The binder covers a largely helical surface of the DNA end protector protein from Candidatus Pacearchaeota archaeon, where leucine, methionine and aromatic side chains lie among polar and charged ones. It is a 67-residue minibinder that meets this surface with two helices, the loop between them and a C-terminal tail. All structures and binding outcomes here are computed by a predictive model, not measured.

Target sequence: MATIFDNLKQAGQNAIAWLRQNAAKLSSVTPTELMRDADNKTNNMQMGKMYMFHYDPKHKTKLPYYDTFPLVIPIEKYSDGFLGLNMHYLAPKLRLNLLEGLMTITNNKSMNENTRMMVTYNMLNSTKKHRYFKPTLKRYLATHVQSQFLNIKADEWETAIFLPVEQFVKKNKKAVWKLSEELLS

Starting binder: MSPEELERARERIRRELQDMVDDIMKNFESFPEAPEIRALLSNMLNKFAESLFLWIYLGIDPLADLF

A model of the two together, with the target as the first chain:
Amino acid sequence: MATIFDNLKQAGQNAIAWLRQNAAKLSSVTPTELMRDADNKTNNMQMGKMYMFHYDPKHKTKLPYYDTFPLVIPIEKYSDGFLGLNMHYLAPKLRLNLLEGLMTITNNKSMNENTRMMVTYNMLNSTKKHRYFKPTLKRYLATHVQSQFLNIKADEWETAIFLPVEQFVKKNKKAVWKLSEELLS
Amino acid sequence: MSPEELERARERIRRELQDMVDDIMKNFESFPEAPEIRALLSNMLNKFAESLFLWIYLGIDPLADLF
């Protein structure tokens, strides 16, 4: 059976026009449906790839809000978990701009693959130091991950960032995005 | 905000993201591709800086009617 992404990615590269034509299809996608994709699940995430998974934060009673279905690009691995950029903490336009930049690097034909990977890794790692990415930067404990990781293939990234599957607790996504923006002003 | 205050905010965001480009480029200064890498990173981060400025200070989001 084709994945949810196989049915959606036929929209091509014009993401905004595609979104306007396909909004109803996007609104019907759920975390449960996404996690039925047995072929793209893994227990071993790779840095710089993109993943969705179920998560139950250890200190959730102390957190002002949190996401229980993150969309994460991991940037650093630890013995007890990982650090990653959860794209759900940014409004979709900001996600798209960042992602288009990353795809421009990965599609650059004048750099060899090793150089492209090094540039991508260094750009992502630099997000740790710069306040404009702080709202997305989250530490995850491996023992609090509640599912396998669903791998989002590179040609699915532009669809994935617009899926309305944010599962924020204590605040809704619009409130979360406003708070993220306040950190950036 | 006055036009002068908005322009200072725009320039601050651009400068801070250019500092990010400069930090990354420390790892690629000896690469033959360094000018191309810098151009790619600068273009990406300038587009991000403009989106941050438009969204945060002007409230402009072309996707607002979809989400």
């Amino acid at each position: 059976m084709a994945t949810i992404f196989d049915n959606l990615k036929q929209a091509g590269q014009n993401a905004i026009a595609w979104l306007r034509q396909n909004a109803a299809k996007l609104s019907s996608v759920t975390p449960t449906e996404l996690m039925r994709d047995a072929d793209n699940k893994t227990n071993n995430m790779q840095m710089g790839k993109m993943y969705m998974f179920h998560y139950d934060p250890k200190h959730k009673t102390k957190l002002p809000y949190y996401d229980t279905f993150p969309l994460v690009i991991p940037i650093e691995k630890y013995s007890d978990g990982f650090l990653g950029l959860n794209m759900h903490y940014l409004a979709p336009k900001l996600r798209l701009n960042l992602l288009e930049g990353l795809m421009t690097i990965t599609n650059n034909k004048s750099m060899n693959e090793n150089t492209r990977m090094m540039v991508t890794y260094n750009m992502l790692n630099s997000t740790k130091k710069h306040r404009y990415f702080k709202p997305t930067l989250k530490r995850y404990l491996a023992t609090h991950v509640q599912s396998q990781f669903l791998n989002i293939k590179a040609d699915e990234w532009e669809t994935a960032i617009f899926l309305p599957v944010e599962q924020f607790v204590k605040k809704n996504k619009k409130a979360v995005w406003k708070l993220s923006e306040e950190l950036l002003s | 905000m006055s036009p002068e205050e908005l322009e200072r905010a725009r320039e601050r965001i651009r400068r801070e993201l250019q500092d990010m480009v400069d930090d990354i480029m420390k790892n690629f200064e000896s690469f033959p591709e360094a000018p191309e890498i810098r151009a790619l990173l600068s273009n990406m981060l300038n587009k991000f800086a403009e989106s941050l400025f438009l969204w945060i200070y002007l409230g402009i989001d072309p996707l607002a009617d979809l989400f």

Each design adds mutations to the incumbent, the best binder so far, and is compared with it.

## Design 1: F48Q

With F48Q in helix 2, the binder is predicted to bind worse. The phenylalanine rests against target F133, whereas glutamine hydrogen-bonds to target N97. Helix 1 also loses contacts with target T127 and H130. The new polar bonds apparently cannot replace the aromatic packing.

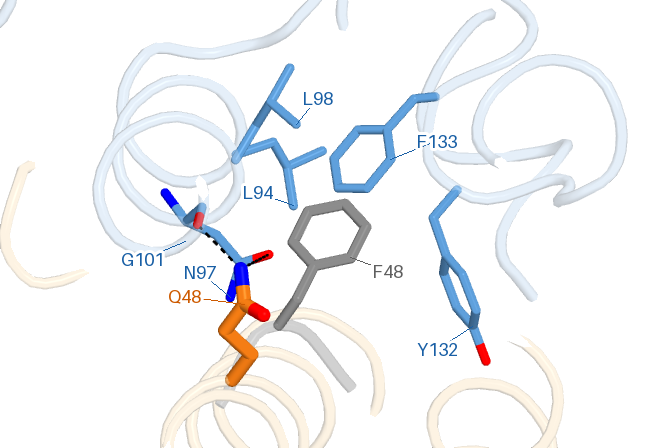
F48Q, with the old side chain in gray, the new one in orange and target residues, including N97 and F133, in blue. These views use one predicted model apiece and draw its polar contacts as dashes; only those that persist from model to model count as bonds in the text.

## Design 2: L66F

The tail mutation L66F leaves predicted binding about the same. Leucine touches target L19 and R20, while phenylalanine keeps only R20. The larger ring seems to offer no advantage, and the starting binder remains the incumbent.

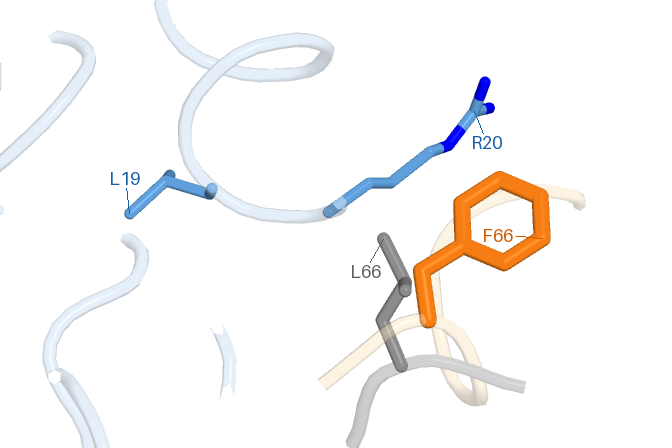
L66F beside target L19 and R20.

## Design 3: L66I

At the same position, L66I is expected to enhance affinity. Isoleucine meets target L19 and R20 just as leucine does, so the local contacts do not explain the gain. Elsewhere, binder E33 reaches target M111, and binder W55 gains contact with target W177 while losing its hydrogen bond to E181. L66I is carried forward.

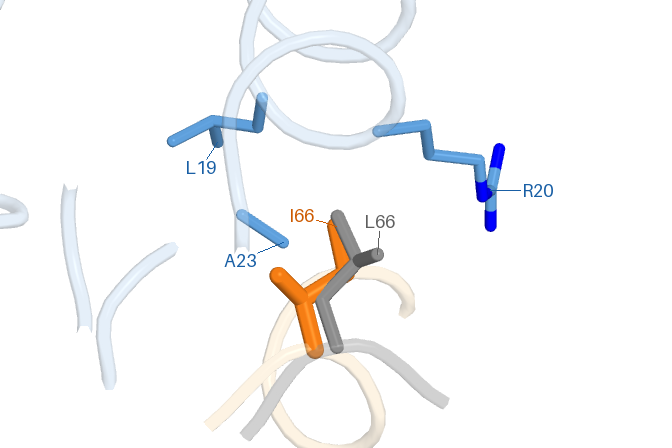
L66I with target L19, R20 and A23.

## Design 4: L40I and P62E

Pairing L40I in helix 2 with P62E in the tail makes the modelled interaction stronger. Binder residue 40 keeps target T104 but lets go of N108. The proline lies against target K93, which the glutamate only grazes. Attraction between those opposite charges may help, but neither mutation can be credited alone. Both join the incumbent.

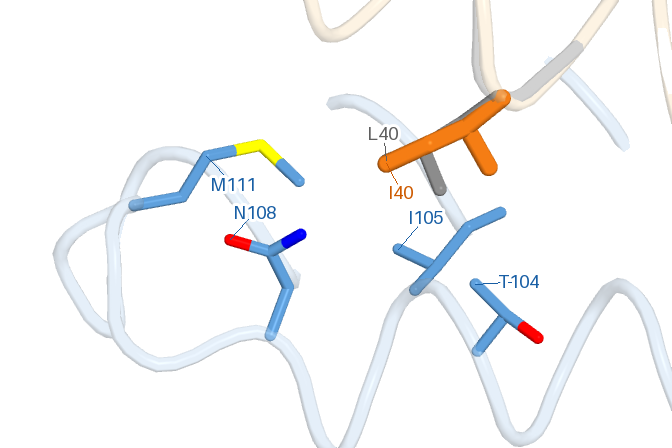
L40I among target T104, I105, N108 and M111.

## Design 5: I40L and W55Y

Predicted binding is essentially unchanged when I40L and W55Y are combined in helix 2. The restored leucine contacts target I105, N108 and M111 instead of T104. Tyrosine exchanges the tryptophan's contacts with target A91 and W177 for K93 and L94, and hydrogen-bonds to E181. Binder E36 loses hydrogen bonds to target N108 and S110, so gains and losses may cancel. Neither mutation is kept.

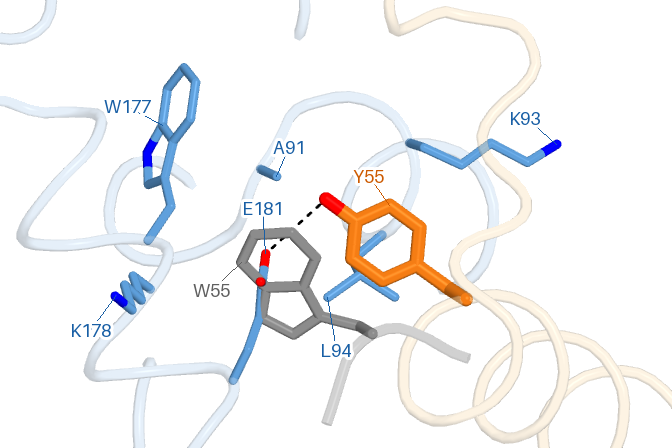
W55Y near target A91, K93, L94, W177 and E181.

## Design 6: A64E

A64E, in the tail, is expected to reduce affinity. Alanine has no consistent partner on the target, and glutamate merely brushes K174. Farther away, binder K47 gains a salt bridge to target E100, while binder I24 and E36 lose contacts with target N122 and S110, respectively. These mixed changes give no clear cause, and alanine stays.

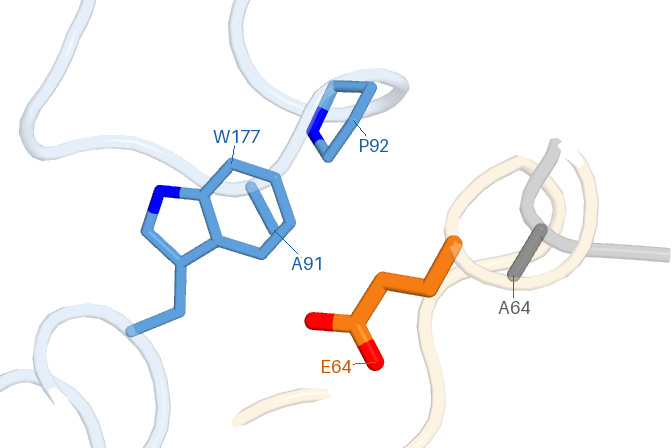
A64E with target A91, P92 and W177.

## Design 7: I40S and L41M

The design carrying I40S and L41M in helix 2 is predicted to bind far worse. Serine trades the isoleucine's packing against target T104 for a hydrogen bond to N108. Methionine keeps the leucine's contact with target M123 and adds V119. Losing nonpolar bulk at position 40 could be the cost, although the flexible methionine may contribute too.

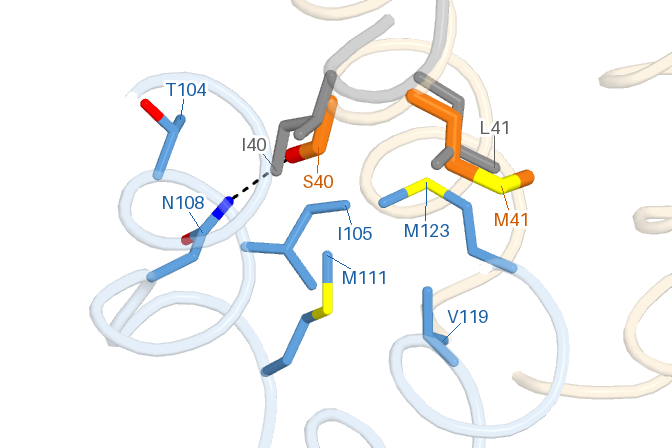
I40S and L41M facing target T104, N108, V119 and M123.

## Design 8: F28K and I40H

F28K in helix 1, together with I40H in helix 2, makes the modelled interaction much weaker. The phenylalanine spans target M118, V119 and N122, but lysine retains only M118. Histidine, like isoleucine, touches target T104. A charge on the mostly nonpolar patch is a plausible problem, though its effect cannot be separated from that of the histidine.

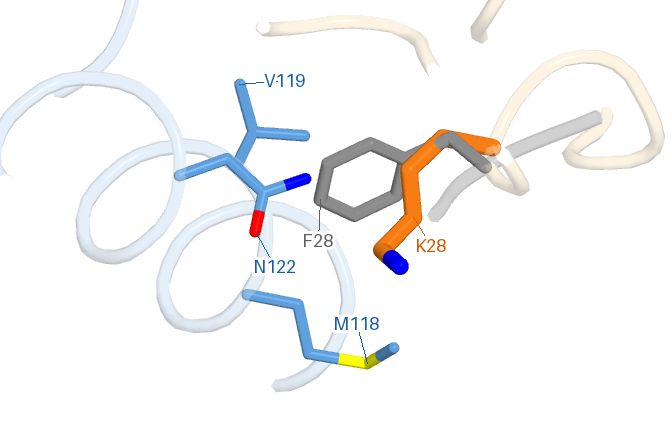
F28K against target M118, V119 and N122.

## Design 9: M20R and W55Y

With M20R in helix 1 and W55Y in helix 2, predicted binding is far weaker. Methionine nestles among target S126, T127, H130 and F133, whereas arginine contacts K129 and H130, bringing positive charges together. Tyrosine finds the same partners as in design 5. Because that design shows little change, M20R is the likelier cause, although it is not tested alone.

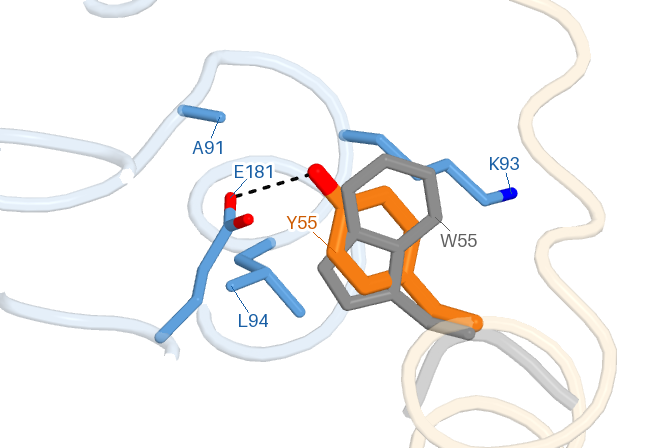
W55Y near target A91, K93, L94 and E181, with the old binder overlaid on the new pose.

## Design 10: L41G

On its own, L41G is expected to reduce affinity sharply. Leucine leans on target M123, which glycine hardly reaches. Glycine both removes a hydrophobic side chain and tends to destabilize helices, and either effect could matter within helix 2.

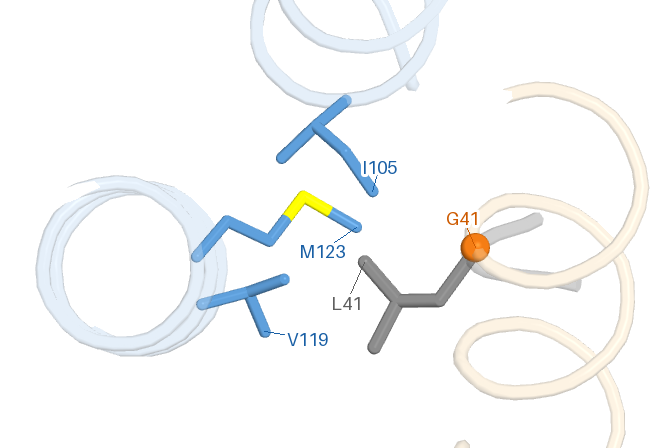
L41G opposite target I105, V119 and M123.

## Design 11: D61P and L63M

Two tail mutations, D61P and L63M, give weaker predicted binding. Proline cannot maintain the aspartate's hydrogen bond to the backbone of target K93 and finds no lasting contact. At binder position 63, methionine keeps target K93 and F162, loses P92 and adds I16 and L19. The lost bond, a stiffer tail or the altered packing could each be responsible.

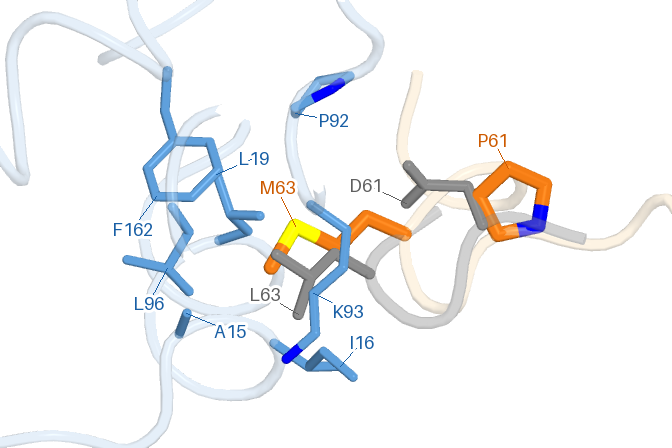
L63M and D61P with target I16, L19, P92, K93 and F162.

## Design 12: F48N and E62K

The modelled interaction gets much weaker with F48N in helix 2 and E62K in the tail. In the incumbent, F48 sits among target L94, N97, L98 and F133, and asparagine keeps only N97. Lysine loses the glutamate's glancing contact with target K93 and shares that residue's charge. As in design 1, a polar amide seems a poor substitute for the ring, and the charge reversal may add to the loss.

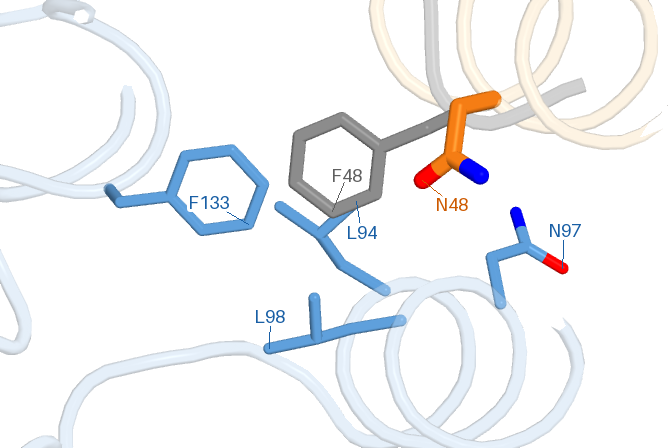
F48N surrounded by target L94, N97, L98 and F133.

## Design 13: I13F and F31M

Combining I13F in helix 1 with F31M in the connecting loop yields a design predicted to bind far worse. Both side chains at binder position 13 touch target Y132. At position 31, methionine keeps target T115 but loses M118. The loop may need the ring's broad face, or the extra bulk at 13 may fit badly.

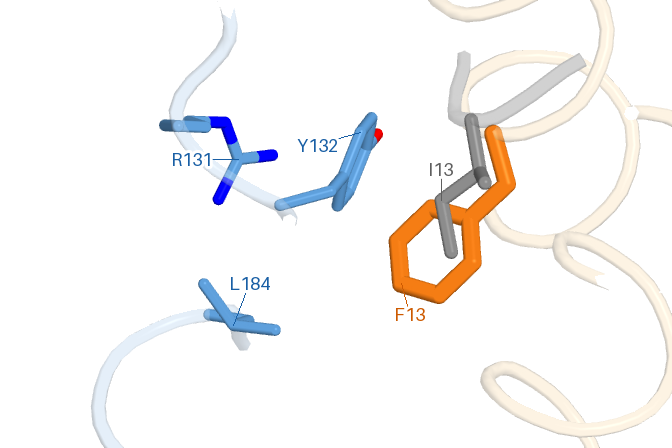
I13F beside target R131, Y132 and L184.

## Design 14: I37H

Predicted binding is much weaker after I37H in helix 2. Isoleucine bridges target M111 and V119, while histidine holds only M111. Binder N27 and E36 also lose their respective hydrogen bonds to target N122 and N108. A flat, polar ring probably suits this nonpolar spot poorly. Design 4 is still the incumbent.

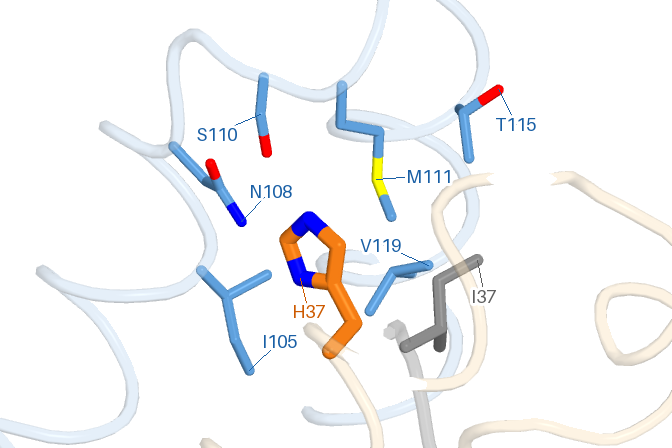
I37H among target N108, S110, M111 and V119.

## Design 15: W55R

W55R in helix 2 is expected to enhance affinity. Tryptophan lies against target A91, W177 and E181. Arginine keeps A91 and E181, swaps W177 for L94 and forms a salt bridge with E181. Its long chain likely preserves packing while its charged tip complements the glutamate. Although binder L63 loses contact with target F162, this design becomes the incumbent.

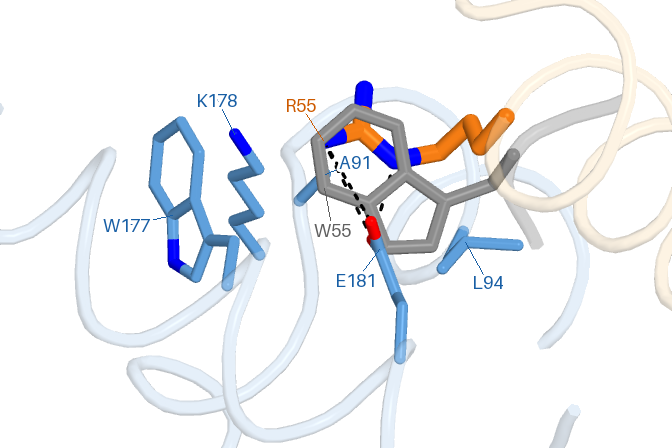
W55R with target A91, L94, W177 and E181.

## What the target wants

Design 15 is the best overall. It carries L40I, W55R, P62E and L66I, has a confidently modelled interface and is predicted to bind far better than the starting binder.

Final binder: MSPEELERARERIRRELQDMVDDIMKNFESFPEAPEIRAILSNMLNKFAESLFLRIYLGIDELADIF

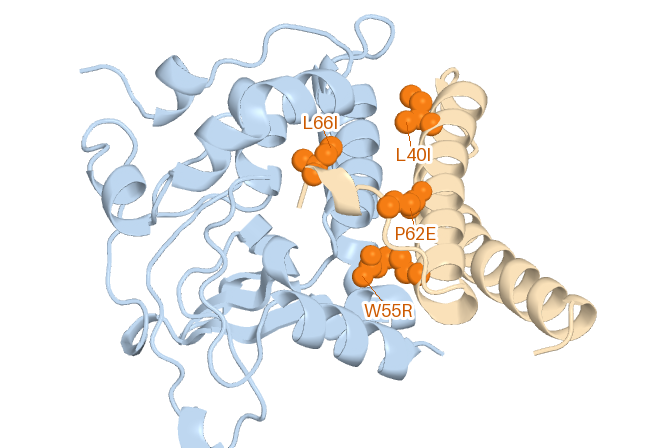
The final complex, with the target in pale blue, the binder in pale orange and side chains that differ from the start as orange spheres.

The predictions favor a hydrophobic center. Single mutations support an aromatic ring at binder position 48, against target L94, L98 and F133, and aliphatic side chains at 37 and 41, against target M111, V119 and M123. Paired mutations suggest, less firmly, keeping binder M20, F28 and F31, with isoleucine or leucine at 40. In the tail, isoleucine at 66 is favored over leucine or phenylalanine.

Around that center, the predictions favor charges with a complementary partner. In the final model, binder R55 forms a salt bridge with target E181, and binder E62 forms one with target K93, though only the arginine's benefit is isolated. The models argue against polar or charged residues on the nonpolar patches, glycine at 41 and glutamate at 64. A new hydrogen bond is not expected to repay the loss of well-fitted hydrophobic packing on this surface.